The target was a bacterial tetratricopeptide repeat protein.

Target sequence: MNLDQFQASLDGDQPPEDFASALLVLWYEAKGQWERAHQIAQSMSDPEGAILHAFLHRVEGDLSNAGYWYRRAGQAPFEGSLQQERETLLQRFL

Starting antibody Fv, with its heavy chain (HC) and light chain (LC) each numbered sequentially: VH: QVQLVQSGGEVKKPGASVKVSCKASGYTRTGFTLSWVRQAPGQGLEWMGWIKFYSGKTNYEQKFQGRVTMTTDTSTGTAYMELRSLTSDDTAVYYCARYVVSDDSSSTNNLKEVWGQGTTVTVSS VL: DIQLTQSPDSLAVSLGERATINCKSSQSLDDDDDDYRIPAWYQQKPGQPPKLLIYWNDKRASGVPDRFSGSGSGTDFTLTISSLQAEDVAVYYCQQYGRKTSTFGGGTKVDIK

Predicted structure:
């Protein structure tokens, strides 16, 4: 699956059935279903769970929680727009 | 464009309660964290607590624990802060605020904080 | 339960000169594995809500001129205005923002000398 196919999947009401947890987090966030994305990220192992968790808290504007999860992922806070971070994460997990 | 519009000023007697509203409008993908901050006349800023708009989860500053209740109504996009057992020390301007992170392609300085216009609460006999 | 102490309470600085505001926390902001406490800085002019200048210690908020910078670690944090402009006359507040709670400093009034 590539970025264009991921983007096209957002026209549906359900995520593709073969998405791993990381892609499900990104899919539900992109659909505006933040709580569902957050529940999935909480069940994931670090560092992948932590970096997705950090992104979700940045989306909601909870900067201290975002910073906590970036540190737990071993990464500096992402510098850029939410769209840029989303694309970086998609490149990592697609 | 994200905006926070607060309810109008109020005059209250000691022992009463006040409930301030904060209506969020504009683009939002998901819920957000909303903070309440007050400022007494001639004084500094005082953080009161936050609420997670979607889940309703709260955390309050210790001084307000037991006197404050923060709630949301997601169907109207409105948050509320209720302060009970008012004294003259509660005379202040009450603000709601949230961070907004840019979703466009700009690479730097992508965060701002949006503040409501403030609600003046006067507690006098 | 973190207290922030700002210094000085007020300062006067000539136009074009550097203004420096200090903020000291009662505990280190770096050392809590269960929390993540972020220094931030605000500007407030009379009759207006506060305006976020600096978040995450040293990141400028959107639209903030690059003459504003934040720095520091541990217990000691600084807001610097590299070349004071007339529109910078205001009260400045530091803040620590943790996962659970937040506190503000007492404020520093900046005037033109």
């Amino acid at each position: 699956m590539n970025l264009d196919q991921f983007q096209a999947s957002l026209d549906g009401d359900q995520p593709p059935e073969d998405f791993a947890s990381a892609l499900l987090v990104l899919w539900y966030e992109a659909k505006g279903q933040w709580e569902r994305a957050h529940q999935i990220a909480q069940s994931m192992s670090d560092p992948e769970g932590a970096i997705l968790h950090a992104f979700l808290h940045r989306v909601e504007g909870d900067l201290s929680n975002a910073g906590y999860w970036y540190r737990r992922a071993g990464q500096a806070p992402f510098e850029g727009s939410l769209q840029q971070e989303r694309e970086t994460l998609l490149q990592r997990f697609l | 464009q994200v905006q926070l519009v607060q309810s109008g000023g109020e005059v209250k007697k000691p022992g009463a309660s006040v409930k301030v509203s904060c209506k969020a409008s504009g683009y939002t993908r998901t819920g957000f964290t909303l903070s309440w901050v007050r400022q007494a006349p001639g004084q500094g800023l005082e953080w009161m607590g936050w609420i997670k708009f979607y889940s309703g989860k709260t955390n309050y500053e210790q001084k307000f624990q037991g006197r404050v209740t923060m709630t949301t109504d997601t169907s109207t996009g409105t948050a509320y802060m209720e302060l009970r057992s008012l004294t003259s020390d509660d005379t202040a301007v009450y603000y709601c605020a949230r961070y907004v992170v840019s979703d466009d392609s700009s690479s730097t300085n992508n965060l701002k904080e949006v503040w409501g216009q403030g609600t003046t609460v006067t507690v006098s006999s | 339960d973190i207290q922030l102490t700002q210094s000085p309470d007020s300062l006067a600085v000539s136009l074009g000169e550097r203004a420096t505001i200090n903020c000291k926390s009662s505990q280190s902001l770096d050392d809590d594995d269960d929390d993540y406490r972020i220094p931030a800085w605000y500007q407030q002019k009379p009759g207006q809500p506060p305006k976020l200048l600096i978040y995450w210690n040293d990141k400028r908020a959107s639209g903030v001129p690059d003459r504003f910078s934040g720095s520091g670690s541990g217990t000691d944090f600084t807001l610097t205005i590299s070349s004071l402009q007339a529109e910078d006359v205001a009260v400045y507040y530091c803040q620590q923002y943790g996962r659970k709670t937040s506190t503000f400093g007492g404020g520093t009034k900046v005037d033109i000398k």

All structures and effects here came from comparing computer predictions, and none was measured.

Step 1 made HC D103L in CDR-H3, which I'd call a loss for predicted binding. The aspartate had formed a salt bridge with target R86 and a hydrogen bond to the backbone of target Q83. Leucine, which has no charged or polar group to offer, lay against target L82 instead. The neighboring backbone hydrogen bond between HC S102 and target L82 was among the other contacts lost. Hydrophobic contact was apparently a poor substitute for the polar pairing, and the starting design remained the current lead.

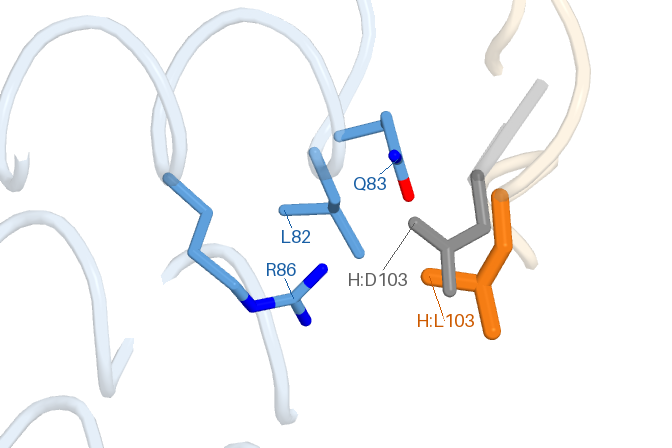
HC D103L is shown with target L82, Q83 and R86, with the old side chain in gray, the new one in orange and the target residues in blue. The close-ups each come from a single predicted structure, whose polar contacts are dashed; the discussion ignores those that don't recur across predictions.

Step 2 combined HC Y54D, HC V101E and LC Y36H, and left predicted affinity about where it was. HC position 54 made no steady contact before or after. In CDR-H3, HC E101 replaced valine's packing against target R58 with a salt bridge and still touched target L82. In CDR-L1, LC H36 kept most of tyrosine's contacts but hydrogen-bonded to target R71 instead of packing against it. Hydrogen bonds lost elsewhere in CDR-H3 may have offset the new interactions. None of the mutations was kept.

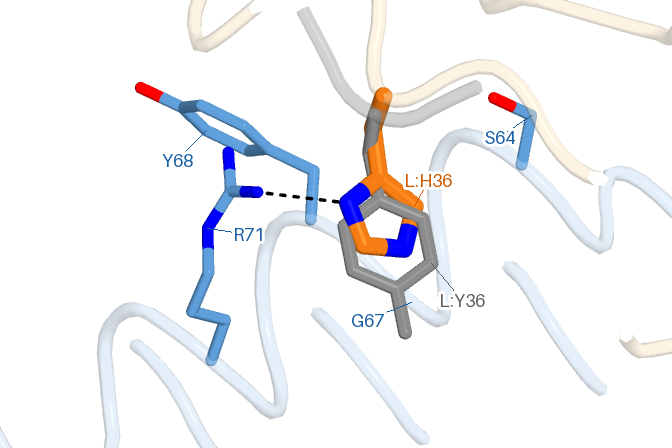
LC Y36H is shown with target S64, G67, Y68 and R71.

Step 3 tried LC Y36D alone, and the result was a predicted setback. The tyrosine had rested against target S64, G67, Y68 and R71. Aspartate gained a salt bridge with target R71 but no longer packed against target S64 or G67, and nearby LC D35 and LC I38 also lost contacts. Since histidine had been tolerated in the previous combination, this helical surface seemed to prefer a ring to a short side chain of complementary charge.

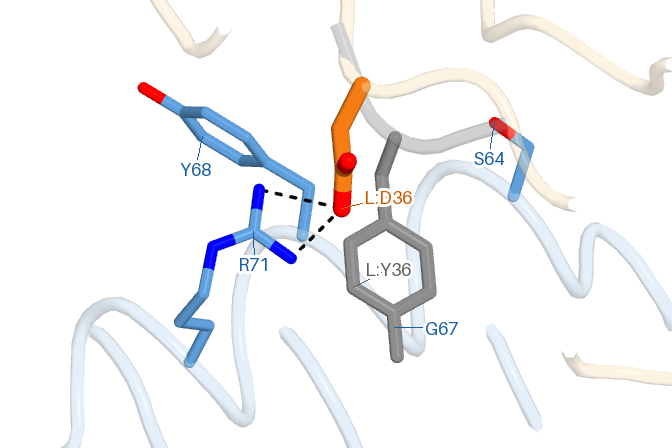
LC Y36D is shown with target S64, G67, Y68 and R71.

The step 4 variant, carrying HC Y54M and HC Y99I, was predicted to bind far less tightly than the current lead. HC position 54 again had no steady partner. In CDR-H3, HC Y99 had covered target G61 and L63, whereas the shorter, branched isoleucine made no lasting contact. The rest of the loop rearranged its packing and lost hydrogen bonds to target L82 and Q83. Removing the ring at HC position 99 was the likelier cause, although the mutations were not tested separately.

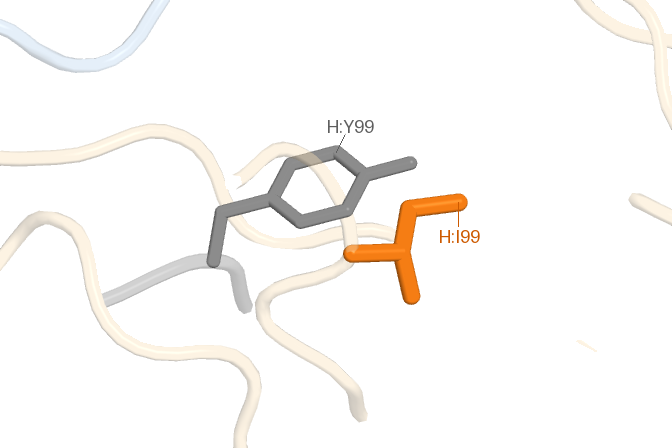
HC Y99I is shown with the old binder laid onto the new pose and no target residue close enough to draw.

As a result of LC R99G in step 5, predicted affinity fell. This CDR-L3 arginine had stretched across target S64, N65 and Y68 and hydrogen-bonded to the asparagine. Glycine retained only a backbone hydrogen bond to target S64, and adjacent LC G98 lost its own bond to that serine. The arginine had formed no salt bridge, so its value probably lay in its reach and hydrogen bonding. Glycine may also have loosened the loop.

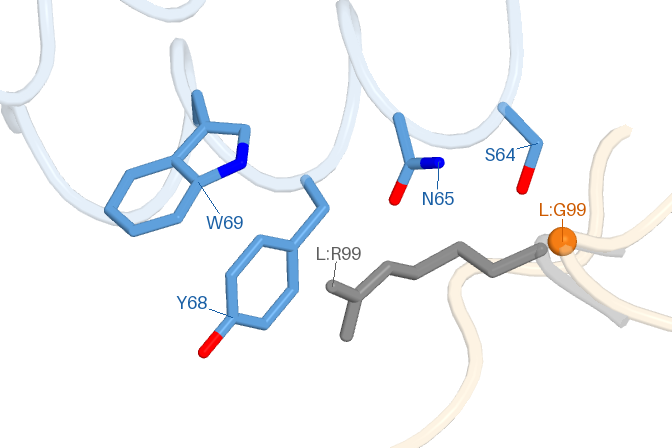
LC R99G is shown with target S64, N65, Y68 and W69.

Step 6 introduced HC R29P, HC K52P and LC D34P, a set I'd call a heavy loss for modelled binding. In CDR-H1, proline removed the salt bridge from HC R29 to target E29, along with a close approach to the like-charged target R86. In CDR-H2, it removed the salt bridges from HC K52 to target E60 and D62. LC position 34 only grazed target Y68 in either form. Leaving the acidic patch without its lysine was a plausible cause, but prolines also restrict the backbone, and no single mutation could be blamed.

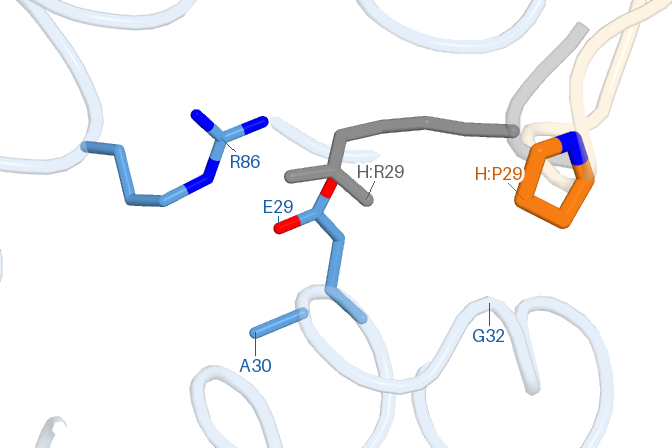
HC R29P is shown with target E29, A30, G32 and R86.

Step 7 made LC Y97E in CDR-L3, which improved predicted affinity. The tyrosine had only brushed target S64, while the glutamate residue formed a backbone hydrogen bond with it. The benefit may therefore have come from how the loop sat, since the new charge found no salt bridge. Elsewhere, LC Y36 stopped packing against target S64, and HC R29 lost both its attraction to target E29 and its unfavorable proximity to target R86. This variant became the current lead.

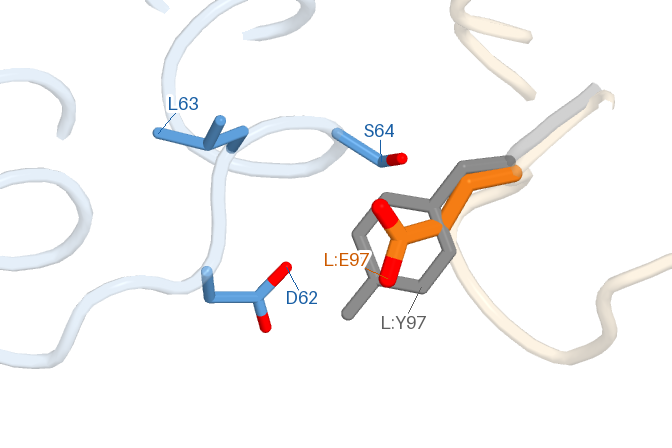
LC Y97E is shown with target D62, L63 and S64.

Step 8 brought together HC K52H, LC D34V and LC D35V, and amounted to a large predicted setback. Histidine, shorter than lysine and mostly uncharged, hydrogen-bonded to target E60 but gave up the salt bridges to target E60 and D62. Neither CDR-L1 valine held a steady contact. The backbone bond to target R71 passed from LC D35 to LC D30, and LC E97 lost its bond to target S64. As in step 6, the result suggested a need for positive charge at HC position 52 without isolating it.

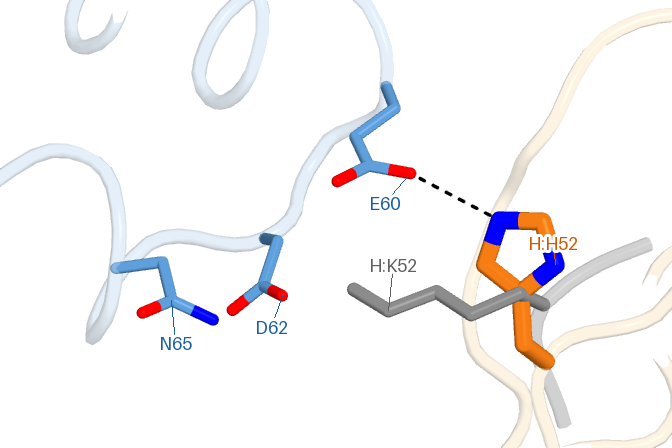
HC K52H is shown with target E60, D62 and N65.

With HC Y99F and LC R99P, the step 9 variant was expected to bind far more weakly than the current lead. The complex could not be modelled reliably, so there were no new contacts to interpret. Phenylalanine removed the hydroxyl from the ring that had covered target G61 and L63. Proline removed the long side chain that had reached target N65 and Y68, and constrained the backbone. Step 5 made the arginine's loss a reasonable suspect, though the missing hydroxyl could also have mattered.

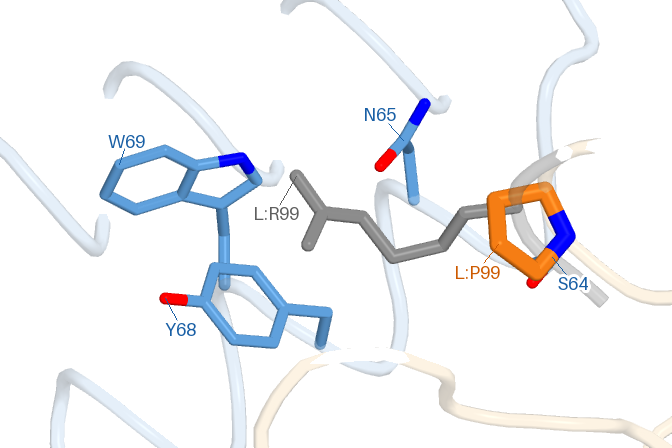
LC R99P is shown with target S64, N65, Y68 and W69.

Through HC G31S and HC N110Y in step 10, the design gained predicted affinity. In CDR-H1, glycine had only skimmed the surface, whereas serine packed against target W34 and hydrogen-bonded to target E60. In CDR-H3, HC N110 had no steady contact in the current lead, but tyrosine reached target E79 and G80. LC Y36 also recovered a backbone bond to target S64. Both mutations put a larger side chain at an underused position, and either or both could have helped. They were carried forward together.

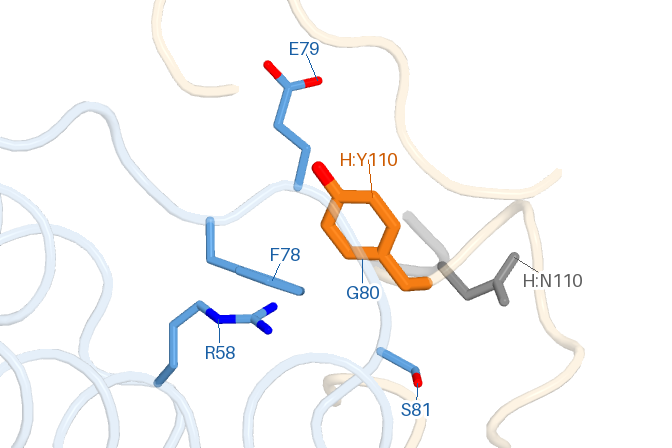
HC N110Y is shown with target R58, F78, E79, G80 and S81.

Step 11 tested HC E113M, which I'd call neutral for predicted binding. At this position near the base of CDR-H3, neither glutamate nor methionine engaged the target steadily, so the charge had no partner there to lose. The backbone bond from LC Y36 to target S64 disappeared at no evident cost. The current lead was unchanged.

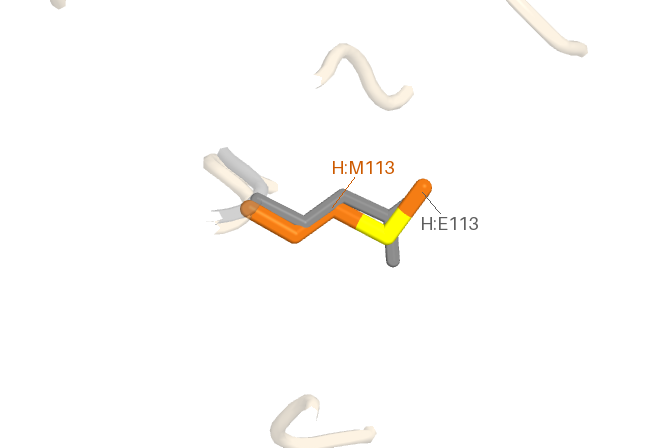
HC E113M is shown with no target residue close enough to draw.

Step 12, LC R37Y in CDR-L1, left computed affinity essentially as it was. Although it sat beside the well-packed LC Y36, this position made no lasting contact with either side chain. LC D32 gained a backbone bond to target R71, while LC Y36 lost its bond to target S64. An aromatic ring seemed to add little without target surface to rest on, and the mutation was not kept.

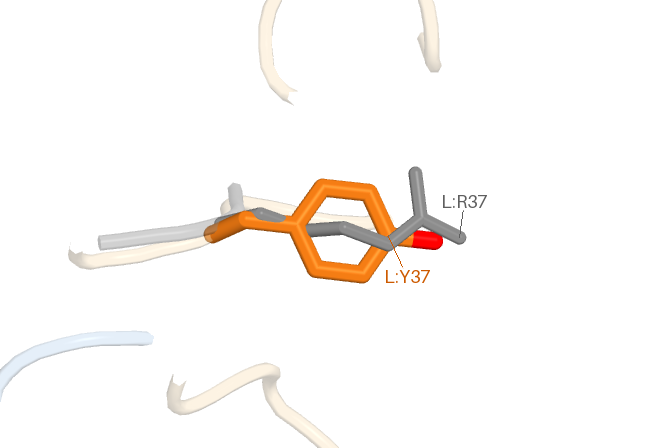
LC R37Y is shown with no target residue near enough to include.

Step 13 made HC S102L in CDR-H3, a neutral change in the prediction. Serine and leucine formed the same backbone-to-backbone hydrogen bond with target L82. Such a bond uses no side-chain atoms, which probably explained why a much bulkier residue made so little difference. The current lead kept its serine.

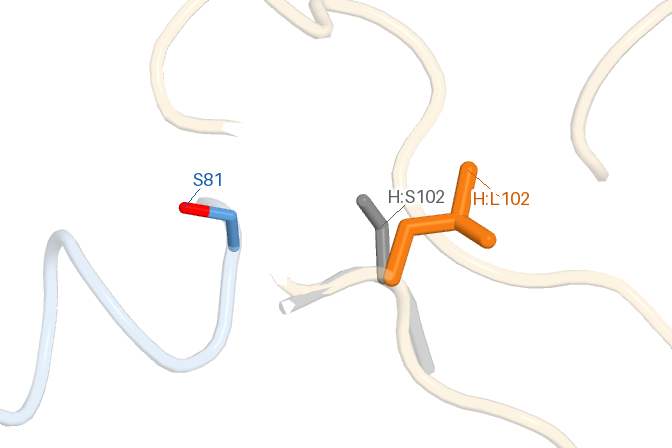
HC S102L is shown with target S81.

The step 14 variant, with HC T33K, HC E113M and LC P39L, was predicted to bind more tightly than the current lead. In CDR-H1, HC K33 preserved threonine's backbone bond to target E60 and added packing and a salt bridge with target D62. HC Y110 extended its contact to target S81, while LC I38 drew away from target S64.

Neither HC position 113 nor LC position 39 had a steady contact before or after, and HC E113M had been neutral alone. Another lysine at the acidic patch was thus the most direct explanation, although removing the LC proline could have helped indirectly. All three mutations entered the current lead.

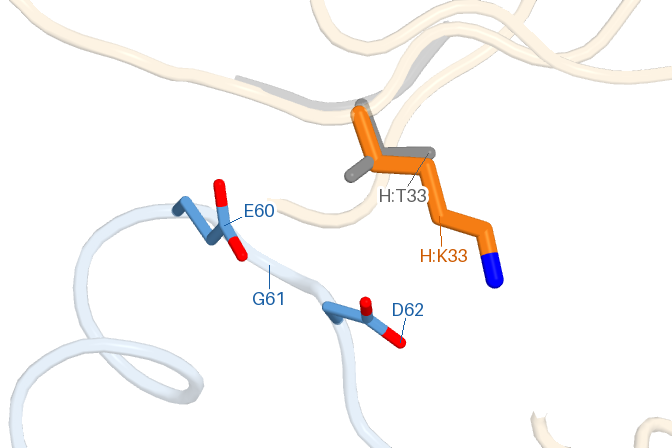
HC T33K is shown with target E60, G61 and D62.

After LC D31G and LC D34P in step 15, predicted affinity was neither clearly gained nor lost. Within CDR-L1, LC G31 picked up a backbone bond to target R71 as LC D35 lost its own, and LC P34 gave up a faint touch on target Y68. Added contacts from LC Y55 and LC W56 around target L63 and R58 brought no net benefit, and the pair was not kept. Tolerance of LC D34P here suggested that the HC prolines had been the greater problem in step 6.

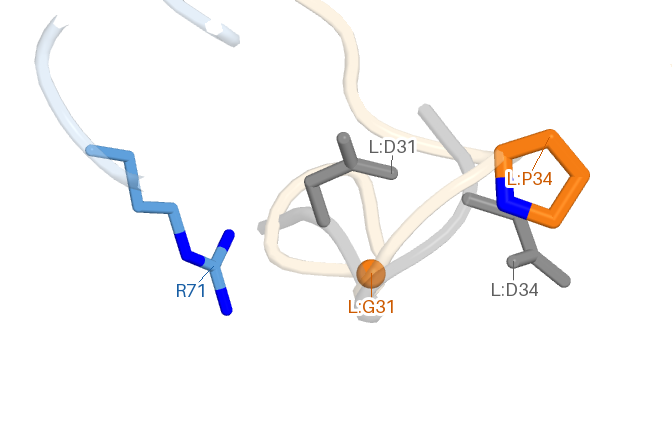
LC D31G and LC D34P are shown with target R71.

Step 16 combined HC Y54N, HC S102A and HC S107H, which I'd call a draw for modelled binding. Asparagine lost the packing that HC Y54 had by then acquired against target E35, and histidine lost a glancing contact with target Q84. Alanine kept the backbone bond to target L82, just as leucine had. HC R29 regained its salt bridge with target E29 and touched target V59, but again came close to target R86. These changes appeared to balance, and the current lead stood.

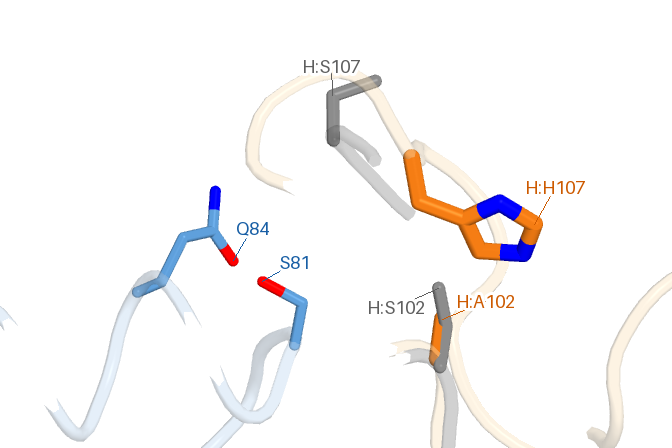
HC S102A and HC S107H are shown with target S81 and Q84.

The best design overall was the one from step 14, which carried HC G31S, T33K, N110Y and E113M together with LC P39L and Y97E. It was predicted to bind far better than the starting design, and its interface was modelled with confidence.

Final design: VH: QVQLVQSGGEVKKPGASVKVSCKASGYTRTSFKLSWVRQAPGQGLEWMGWIKFYSGKTNYEQKFQGRVTMTTDTSTGTAYMELRSLTSDDTAVYYCARYVVSDDSSSTNYLKMVWGQGTTVTVSS VL: DIQLTQSPDSLAVSLGERATINCKSSQSLDDDDDDYRILAWYQQKPGQPPKLLIYWNDKRASGVPDRFSGSGSGTDFTLTISSLQAEDVAVYYCQQEGRKTSTFGGGTKVDIK

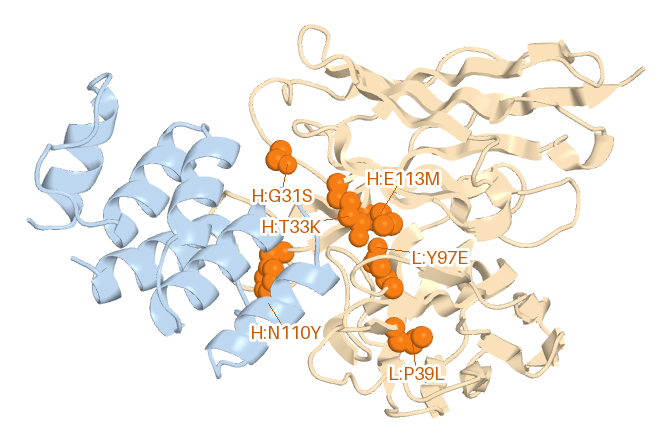
The whole final complex is shown with the target in pale blue, the binder in pale orange and the side chains that differ from the start as orange spheres.

Against this target, the predictions favored positive charge facing target E60 and D62, supplied by lysines at HC 33 and HC 52, with a small hydrogen-bonding residue at HC 31. Next to that patch, they favored aromatic and hydrophobic cover for target L63, provided by HC Y99, HC L111, LC I38 and LC W56. Along the helix from target S64 to R71, the preferred features were a ring at LC 36, a long polar side chain at LC 99 and backbone hydrogen bonds from LC E97 and LC G98. On the stretch from target E79 to R86, the best design placed tyrosine at HC 110 against the loop, paired LC K59 with target E79 and kept an aspartate at HC 103 opposite target R86.

The predictions argued against leucine at HC 103, aspartate at LC 36 and glycine at LC 99. Combinations that replaced HC K52 or HC Y99 fared worst, so both residues looked worth preserving. There was more freedom at HC 102, which bound through its backbone, and at HC 113 and LC 37, which had no steady target contact. Overall, the predictions favored adding contacts from underused positions while keeping the central salt bridges and aromatic packing in place.